The starting design is a 63-residue helical minibinder that lays its first helix across a loop-rich surface of a cytosolic protein from Bacillus, with its second and third helices adding contacts alongside. All the structures and binding effects described here are computed, and none has been measured in the laboratory.

Target sequence: MSVLQKIQGFFSTHAETSDRHPVDELKSRYYKATAKQALEAVLDTLEGLDGCTVISVSEERGEVNAEAKKPRKSFVVATVVSVRPFETAVDFNVSTETFLPTDFGSSRGMVSTFYKELDRKLTKAKPNN

Starting binder sequence: SEEEILDEFSRLFDEIDDAAKRLDKSSPDYEKQKADFLAAGSKFGAFLYKNYGEHYNFEDFLN

A model of the two together, with the target as the first chain:
Amino acid sequence: MSVLQKIQGFFSTHAETSDRHPVDELKSRYYKATAKQALEAVLDTLEGLDGCTVISVSEERGEVNAEAKKPRKSFVVATVVSVRPFETAVDFNVSTETFLPTDFGSSRGMVSTFYKELDRKLTKAKPNN
Amino acid sequence: SEEEILDEFSRLFDEIDDAAKRLDKSSPDYEKQKADFLAAGSKFGAFLYKNYGEHYNFEDFLN
Repeated sequence: MSVLQKIQGFFSTHAETSDRHPVDELKSRYYKATAKQALEAVLDTLEGLDGCTVISVSEERGEVNAEAKKPRKSFVVATVVSVRPFETAVDFNVSTETFLPTDFGSSRGMVSTFYKELDRKLTKAKPNN
Repeated sequence: SEEEILDEFSRLFDEIDDAAKRLDKSSPDYEKQKADFLAAGSKFGAFLYKNYGEHYNFEDFLN
């Protein structure tokens, strides 16, 4: 294990996206869509993945909770927030269930997969990704 | 294939996670538990190196 990984906190069992995340792949993504359209695309993405089960949806809060079994049992929270009538942010929080202090990049890889599928369904609003 | 790689990742992760769950430093069986963990770690580590170029020292997880 590299000293850089320990210093940067890559030693983790979860991945959470945010606007100012230091890792580009984990920066929040914005889409030219209403909150309803973004939520529908998130549901389609999560329900379309083998081993992924949507547990709950709150349209009012723009929130979806899911459980994934591949590549590892994980808990997924997706959040959609309209920032303008046709601009909606989508964020993910993925936590891997493990007794180890790292998930070997599993949760981060899942976020990448979710965003890759969303990018196919929606048009990105911010070109910096 | 990518699907086969992810299936193997999951299987090997389950093995080392199960071994980690059994670790108990106060157990008279701790040395065997540690050996089992390191054996599972060796298998998973070889897989991670082969497929992702990642190197892990699983003895670090015992401290």

Two stretches of the target make up most of the site: K70 to R72, and a loop running from T98 to F104. Along the binder's first helix, D7 forms a salt bridge with target K70, while D14 and D17 both pair with target R72. Binder F9 and S10 rest against target P71, with S10 also hydrogen-bonding to its backbone, and binder F13 lies between the two stretches. Target L100 meets binder F13, I16, A20, F37 and F61, and target F104 is surrounded by binder F9, F13, F44, L48, Y56, F58 and F61.

Each variant carries one edit to the binder and is compared with the parent sequence, meaning the best design up to that point.

The first edit, F9L, is predicted to weaken binding sharply. In the parent sequence, this ring on the first helix lies against target P71, F104 and S106. With leucine there, the binder cannot be placed reliably, so there are no new contacts to inspect. Leucine is still hydrophobic, but it is shorter and lacks a flat face, which suggests that spanning the target's proline and phenylalanine takes more than a generic greasy side chain. F9 stays.

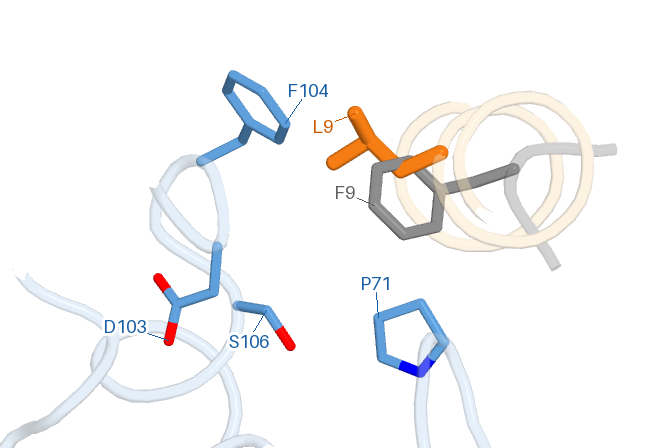
The F9L edit beside target P71, D103, F104 and S106, with the old side chain in gray, the new one in orange and target residues in blue. Only one of the repeated predictions is pictured each time, with dashes for its possible hydrogen bonds; the text goes by what most predictions agree on, which may be fewer bonds.

With A20Y, computed binding goes up. Alanine, near the far end of the first helix, reaches only target L100. Tyrosine keeps that contact and extends to target F99, although binder I16 loses its own contact with L100. The likely gain is that a broad ring covers hydrophobic loop surface beyond the reach of a methyl group. This variant becomes the parent sequence.

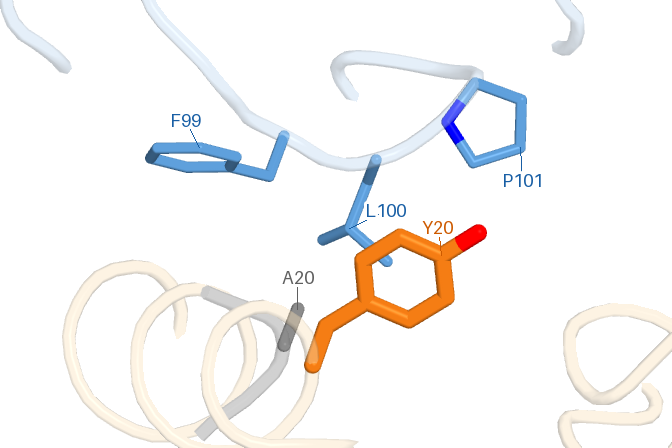
The A20Y edit with target F99, L100 and P101.

Predicted binding is reduced by F9Y. The tyrosine still lies against target P71 and gains a hydrogen bond to the backbone of target D103, but the contacts that phenylalanine made with target F104 and S106 are gone. Accommodating the hydroxyl seems to cost more than the bond repays. Together with the leucine result, this points to an unsubstituted aromatic ring at position 9, and the edit is dropped.

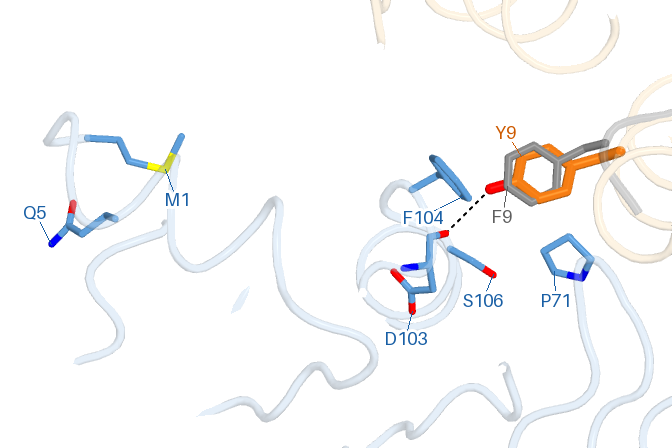
The F9Y edit among target residues including P71, D103, F104 and S106.

F44Y, in the second helix, also makes computed binding go down. Like the phenylalanine it replaces, tyrosine contacts target F104, and it adds a hydrogen bond to that residue's backbone. However, the whole binder shifts. Binder F9 comes away from target F104, and binder F13 from target T98 and L100, while binder E2 and D7 end up near the like charges of target E117 and D50, respectively. A slightly longer side chain here appears to unseat the first helix, so the parent sequence is kept.

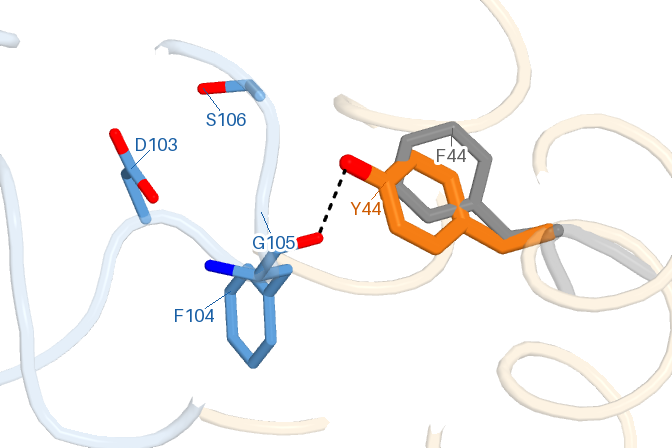
The F44Y edit near target D103, F104, G105 and S106, with the old binder laid onto the new pose.

Putting the same hydroxyl on the central phenylalanine, F13Y, is predicted to weaken binding. The ring keeps its contacts with target R72, T98, L100, D103 and F104, and it gains hydrogen bonds to target T98 and the backbone of target T102. The contacts alone do not explain the loss. One possibility is that stripping water from a hydroxyl and fitting it into this enclosed spot outweighs the new bonds. The edit is set aside.

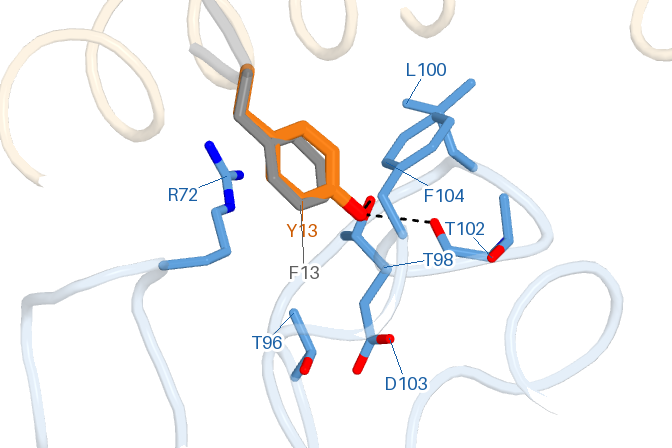
The F13Y edit surrounded by target R72, T96, T98, L100, T102, D103 and F104.

For L48K, predicted binding is reduced. Leucine in the second helix forms part of the wall around target F104, whereas lysine only grazes that ring. Binder Y56 also loses a contact it makes in the parent sequence with target F10, near the target's N terminus. A flexible, charged side chain probably prefers the solvent, leaving this hydrophobic patch less well covered. Leucine is retained.

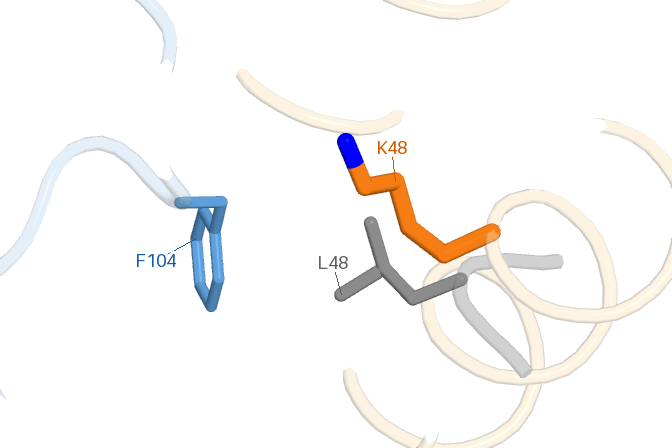
The L48K edit next to target F104.

Computed binding goes down with Y56H, in the loop leading into the binder's third helix. Tyrosine here touches both target F10 and target F104, and so does histidine, so no lost partner accounts for the result. The smaller, more polar imidazole may simply be a poorer surface for two phenyl rings to lie against. The parent sequence is unchanged.

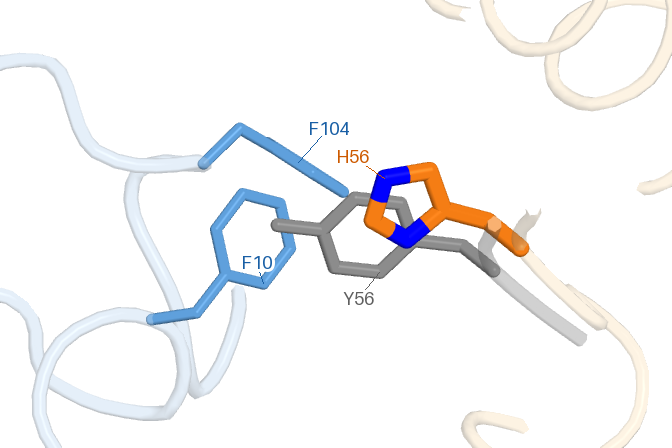
The Y56H edit with target F10 and F104.

At the same position, Y56L is predicted to weaken binding. Leucine holds on to target F104 but no longer reaches target F10. Since neither a smaller ring nor an aliphatic side chain matches tyrosine, the position seems to benefit from a large aromatic surface that can serve both target residues. Y56 remains.

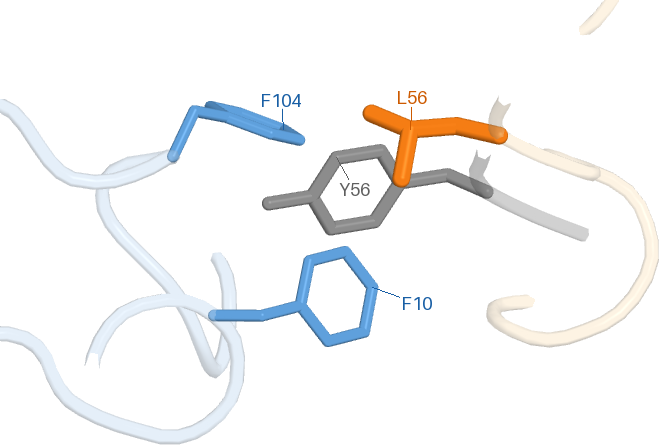
The Y56L edit with target F10 and F104.

With D17F, computed binding goes down steeply. The aspartate on the first helix ties the two stretches of the site together, forming a salt bridge with target R72 and hydrogen bonds with target T98 and the backbone of target F99. The variant yields no trustworthy model of the complex. Phenylalanine can make none of those bonds, and it presumably crowds polar groups that need a partner, even though hydrophobic residues lie close by. The edit is not carried forward.

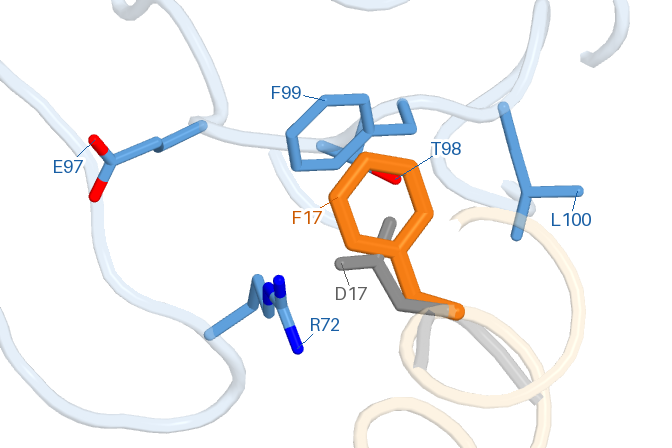
The D17F edit near target R72, E97, T98, F99 and L100, with the variant laid onto the earlier design's pose.

Back in the second helix, F44V is predicted to strengthen binding. Valine makes only glancing contact with target F104, where phenylalanine lay against it, and the neighbors rearrange. Binder I16 gains contacts with target L100 and F104, while binder F9 loses target S106, binder F37 loses target L100 and binder F61 loses target F104. That exchange is not an obvious gain by itself. Given that the larger tyrosine displaced the binder, a reasonable inference is that less bulk at position 44 lets the first helix settle better onto the target loop. The parent sequence now carries A20Y and F44V.

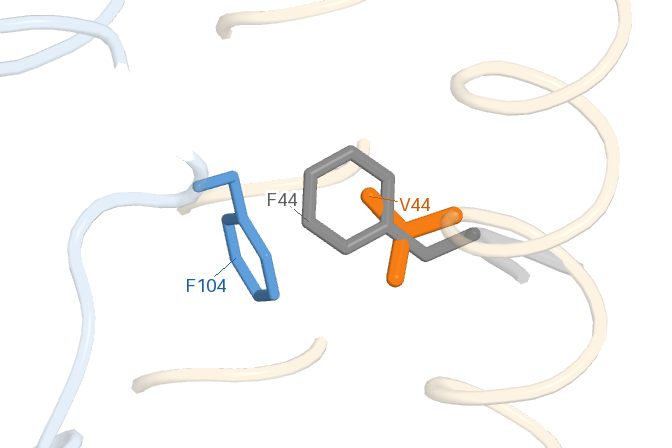
The F44V edit beside target F104.

Predicted binding is greatly reduced by K21F. In the parent sequence, this lysine at the far end of the first helix rests against target F99. A ring might seem a natural partner there, but no dependable binding arrangement emerges for the variant, and the cause is unclear. Lysine can offer its hydrocarbon stem while keeping its charged tip in water, something a rigid ring next to binder Y20 cannot imitate. K21 is kept.

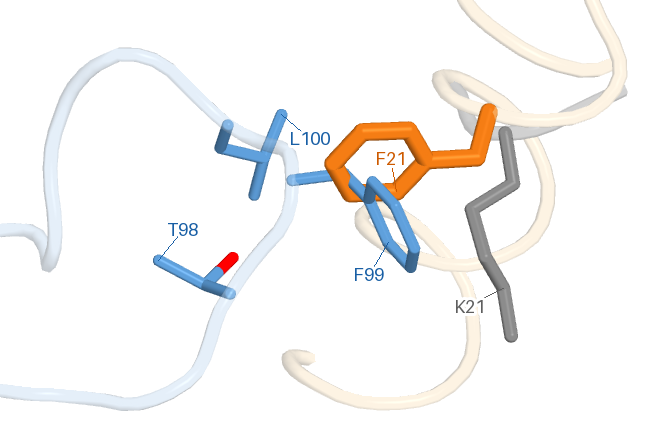
The K21F edit near target T98, F99 and L100, with the variant laid onto the earlier design's pose.

F13Y comes up again, now with V44 in place, and computed binding goes down by a wide margin. In this parent sequence, the phenylalanine reaches target T96 as well as R72, T98, L100, D103 and F104. With tyrosine, the position of the binder becomes uncertain. The hydroxyl is disfavored in both backgrounds, and the larger penalty here may mean that a more snugly seated ring has even less room for it. The edit is again discarded.

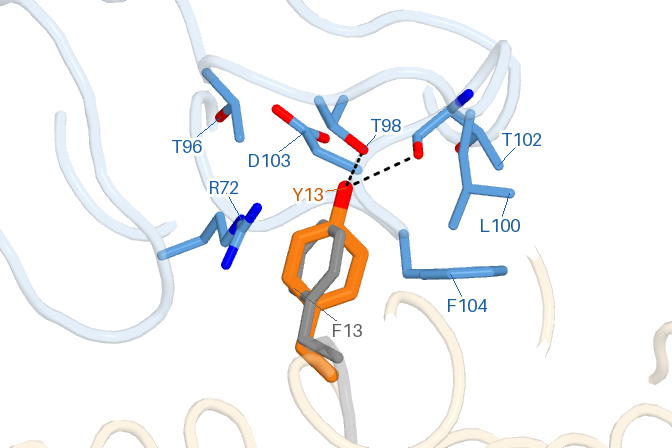
The F13Y edit in the V44 background, with target R72, T96, T98, L100, T102, D103 and F104.

With E3T, near the start of the first helix, predicted binding is improved. The glutamate sits close to target D50, putting two negative charges side by side. Threonine is short and neutral, and it only brushes target D50 and K70. Because it builds no substantial new contact, the benefit most likely comes from relieving repulsion at the rim of the interface. E3T joins A20Y and F44V in the parent sequence.

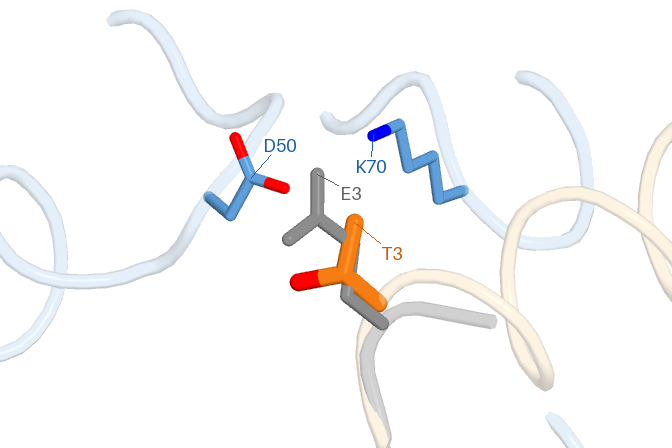
The E3T edit with target D50 and K70.

The conservative edit I16L is predicted to weaken binding. Leucine touches target L100 and F104 just as isoleucine does in the middle of the first helix. The variant even gains contacts, from binder D17 to target T98 and from binder V44 and F61 to target F104, so the contacts offer no explanation. The two side chains differ in where they branch, and isoleucine may fit the space more comfortably. I16 stays.

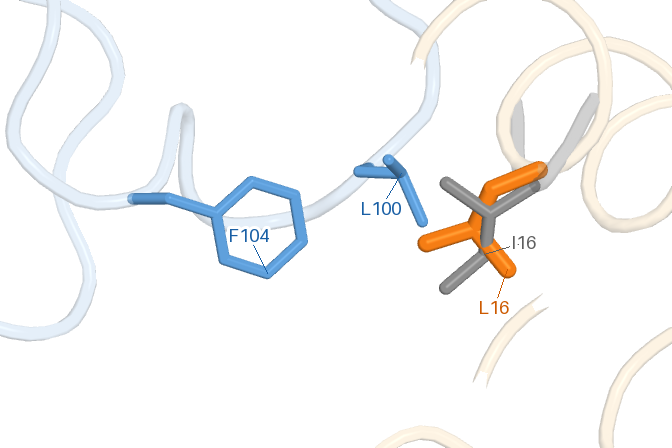
The I16L edit beside target L100 and F104.

F13L makes computed binding go down sharply. Leucine keeps target R72 and F104 and picks up target P71, but gives up target T96, T98, L100 and D103. Binder F9 and I16 also lose target F104, and new contacts from binder F37 to target L100 and from binder V44 to target F104 evidently do not compensate. Leucine appears too small to fill a site where tyrosine seems too large or too polar, and phenylalanine is retained.

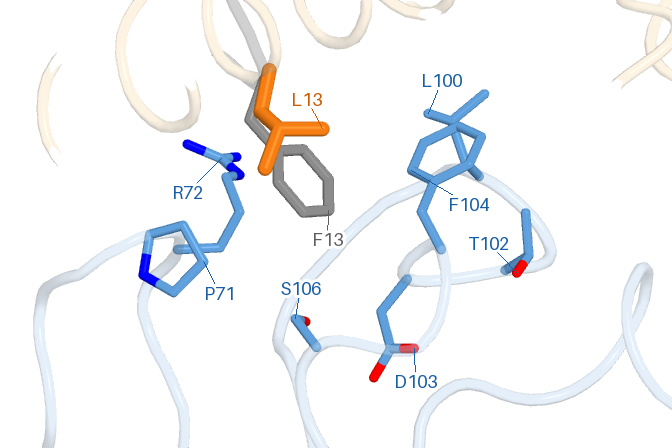
The F13L edit among target P71, R72, L100, T102, D103, F104 and S106.

With E54K, predicted binding is essentially unchanged. Glutamate in this binder loop makes only marginal contact with target F104, while lysine forms a hydrogen bond to its backbone. Such a bond, made by a flexible side chain at the edge of the site, probably offers little over a bond to water. The edit is not adopted.

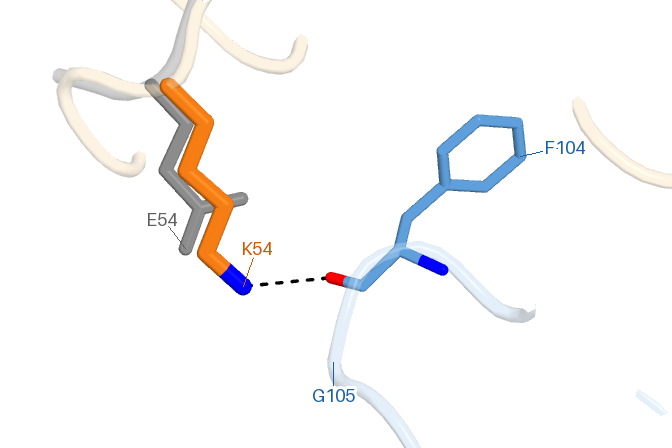
The E54K edit near target F104 and G105.

The best design overall carries E3T, A20Y and F44V. Its predicted binding is greatly improved over the starting design, and its interface is modelled with confidence.

Final binder sequence: SETEILDEFSRLFDEIDDAYKRLDKSSPDYEKQKADFLAAGSKVGAFLYKNYGEHYNFEDFLN

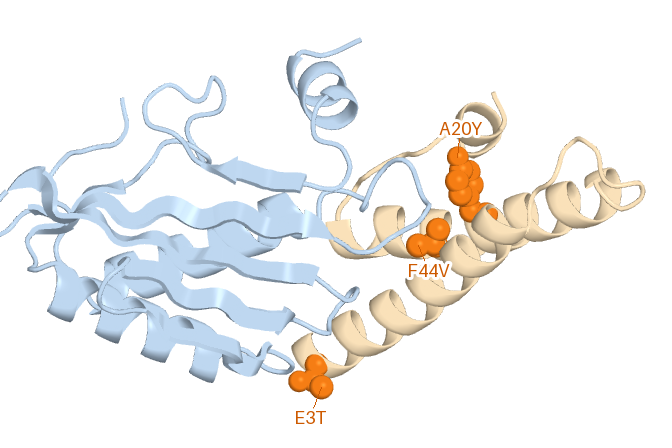
The whole final complex, with the target in pale blue, the binder in pale orange and the side chains that differ from the start as orange spheres.

For this target, the predictions favor a first helix that combines closely fitted hydrophobic side chains with well-placed acids. Binder positions 9 and 13 prefer phenylalanine over either leucine or tyrosine, the first against target P71 and F104, and the second between target R72 and the loop bearing L100 and F104. Position 17 favors keeping the aspartate that links target R72, T98 and F99. Binder D7, S10 and D14 keep their polar contacts with target K70, P71 and R72 in the final model, though they were never varied.

Over target F99, L100 and P101, the predictions favor tyrosine at binder position 20, with lysine beside it at 21. Around target F104, they favor isoleucine at 16, leucine at 48 and tyrosine at 56, with a small side chain such as valine at 44. Near target D50, a neutral residue at binder position 3 does better than an acid. They argue against adding bulk at 44, placing a charge at 48, or putting phenylalanine at 17 or 21. They also discourage adding hydroxyls to the interface phenylalanines, since every such edit reduces computed binding, even when it makes a new hydrogen bond.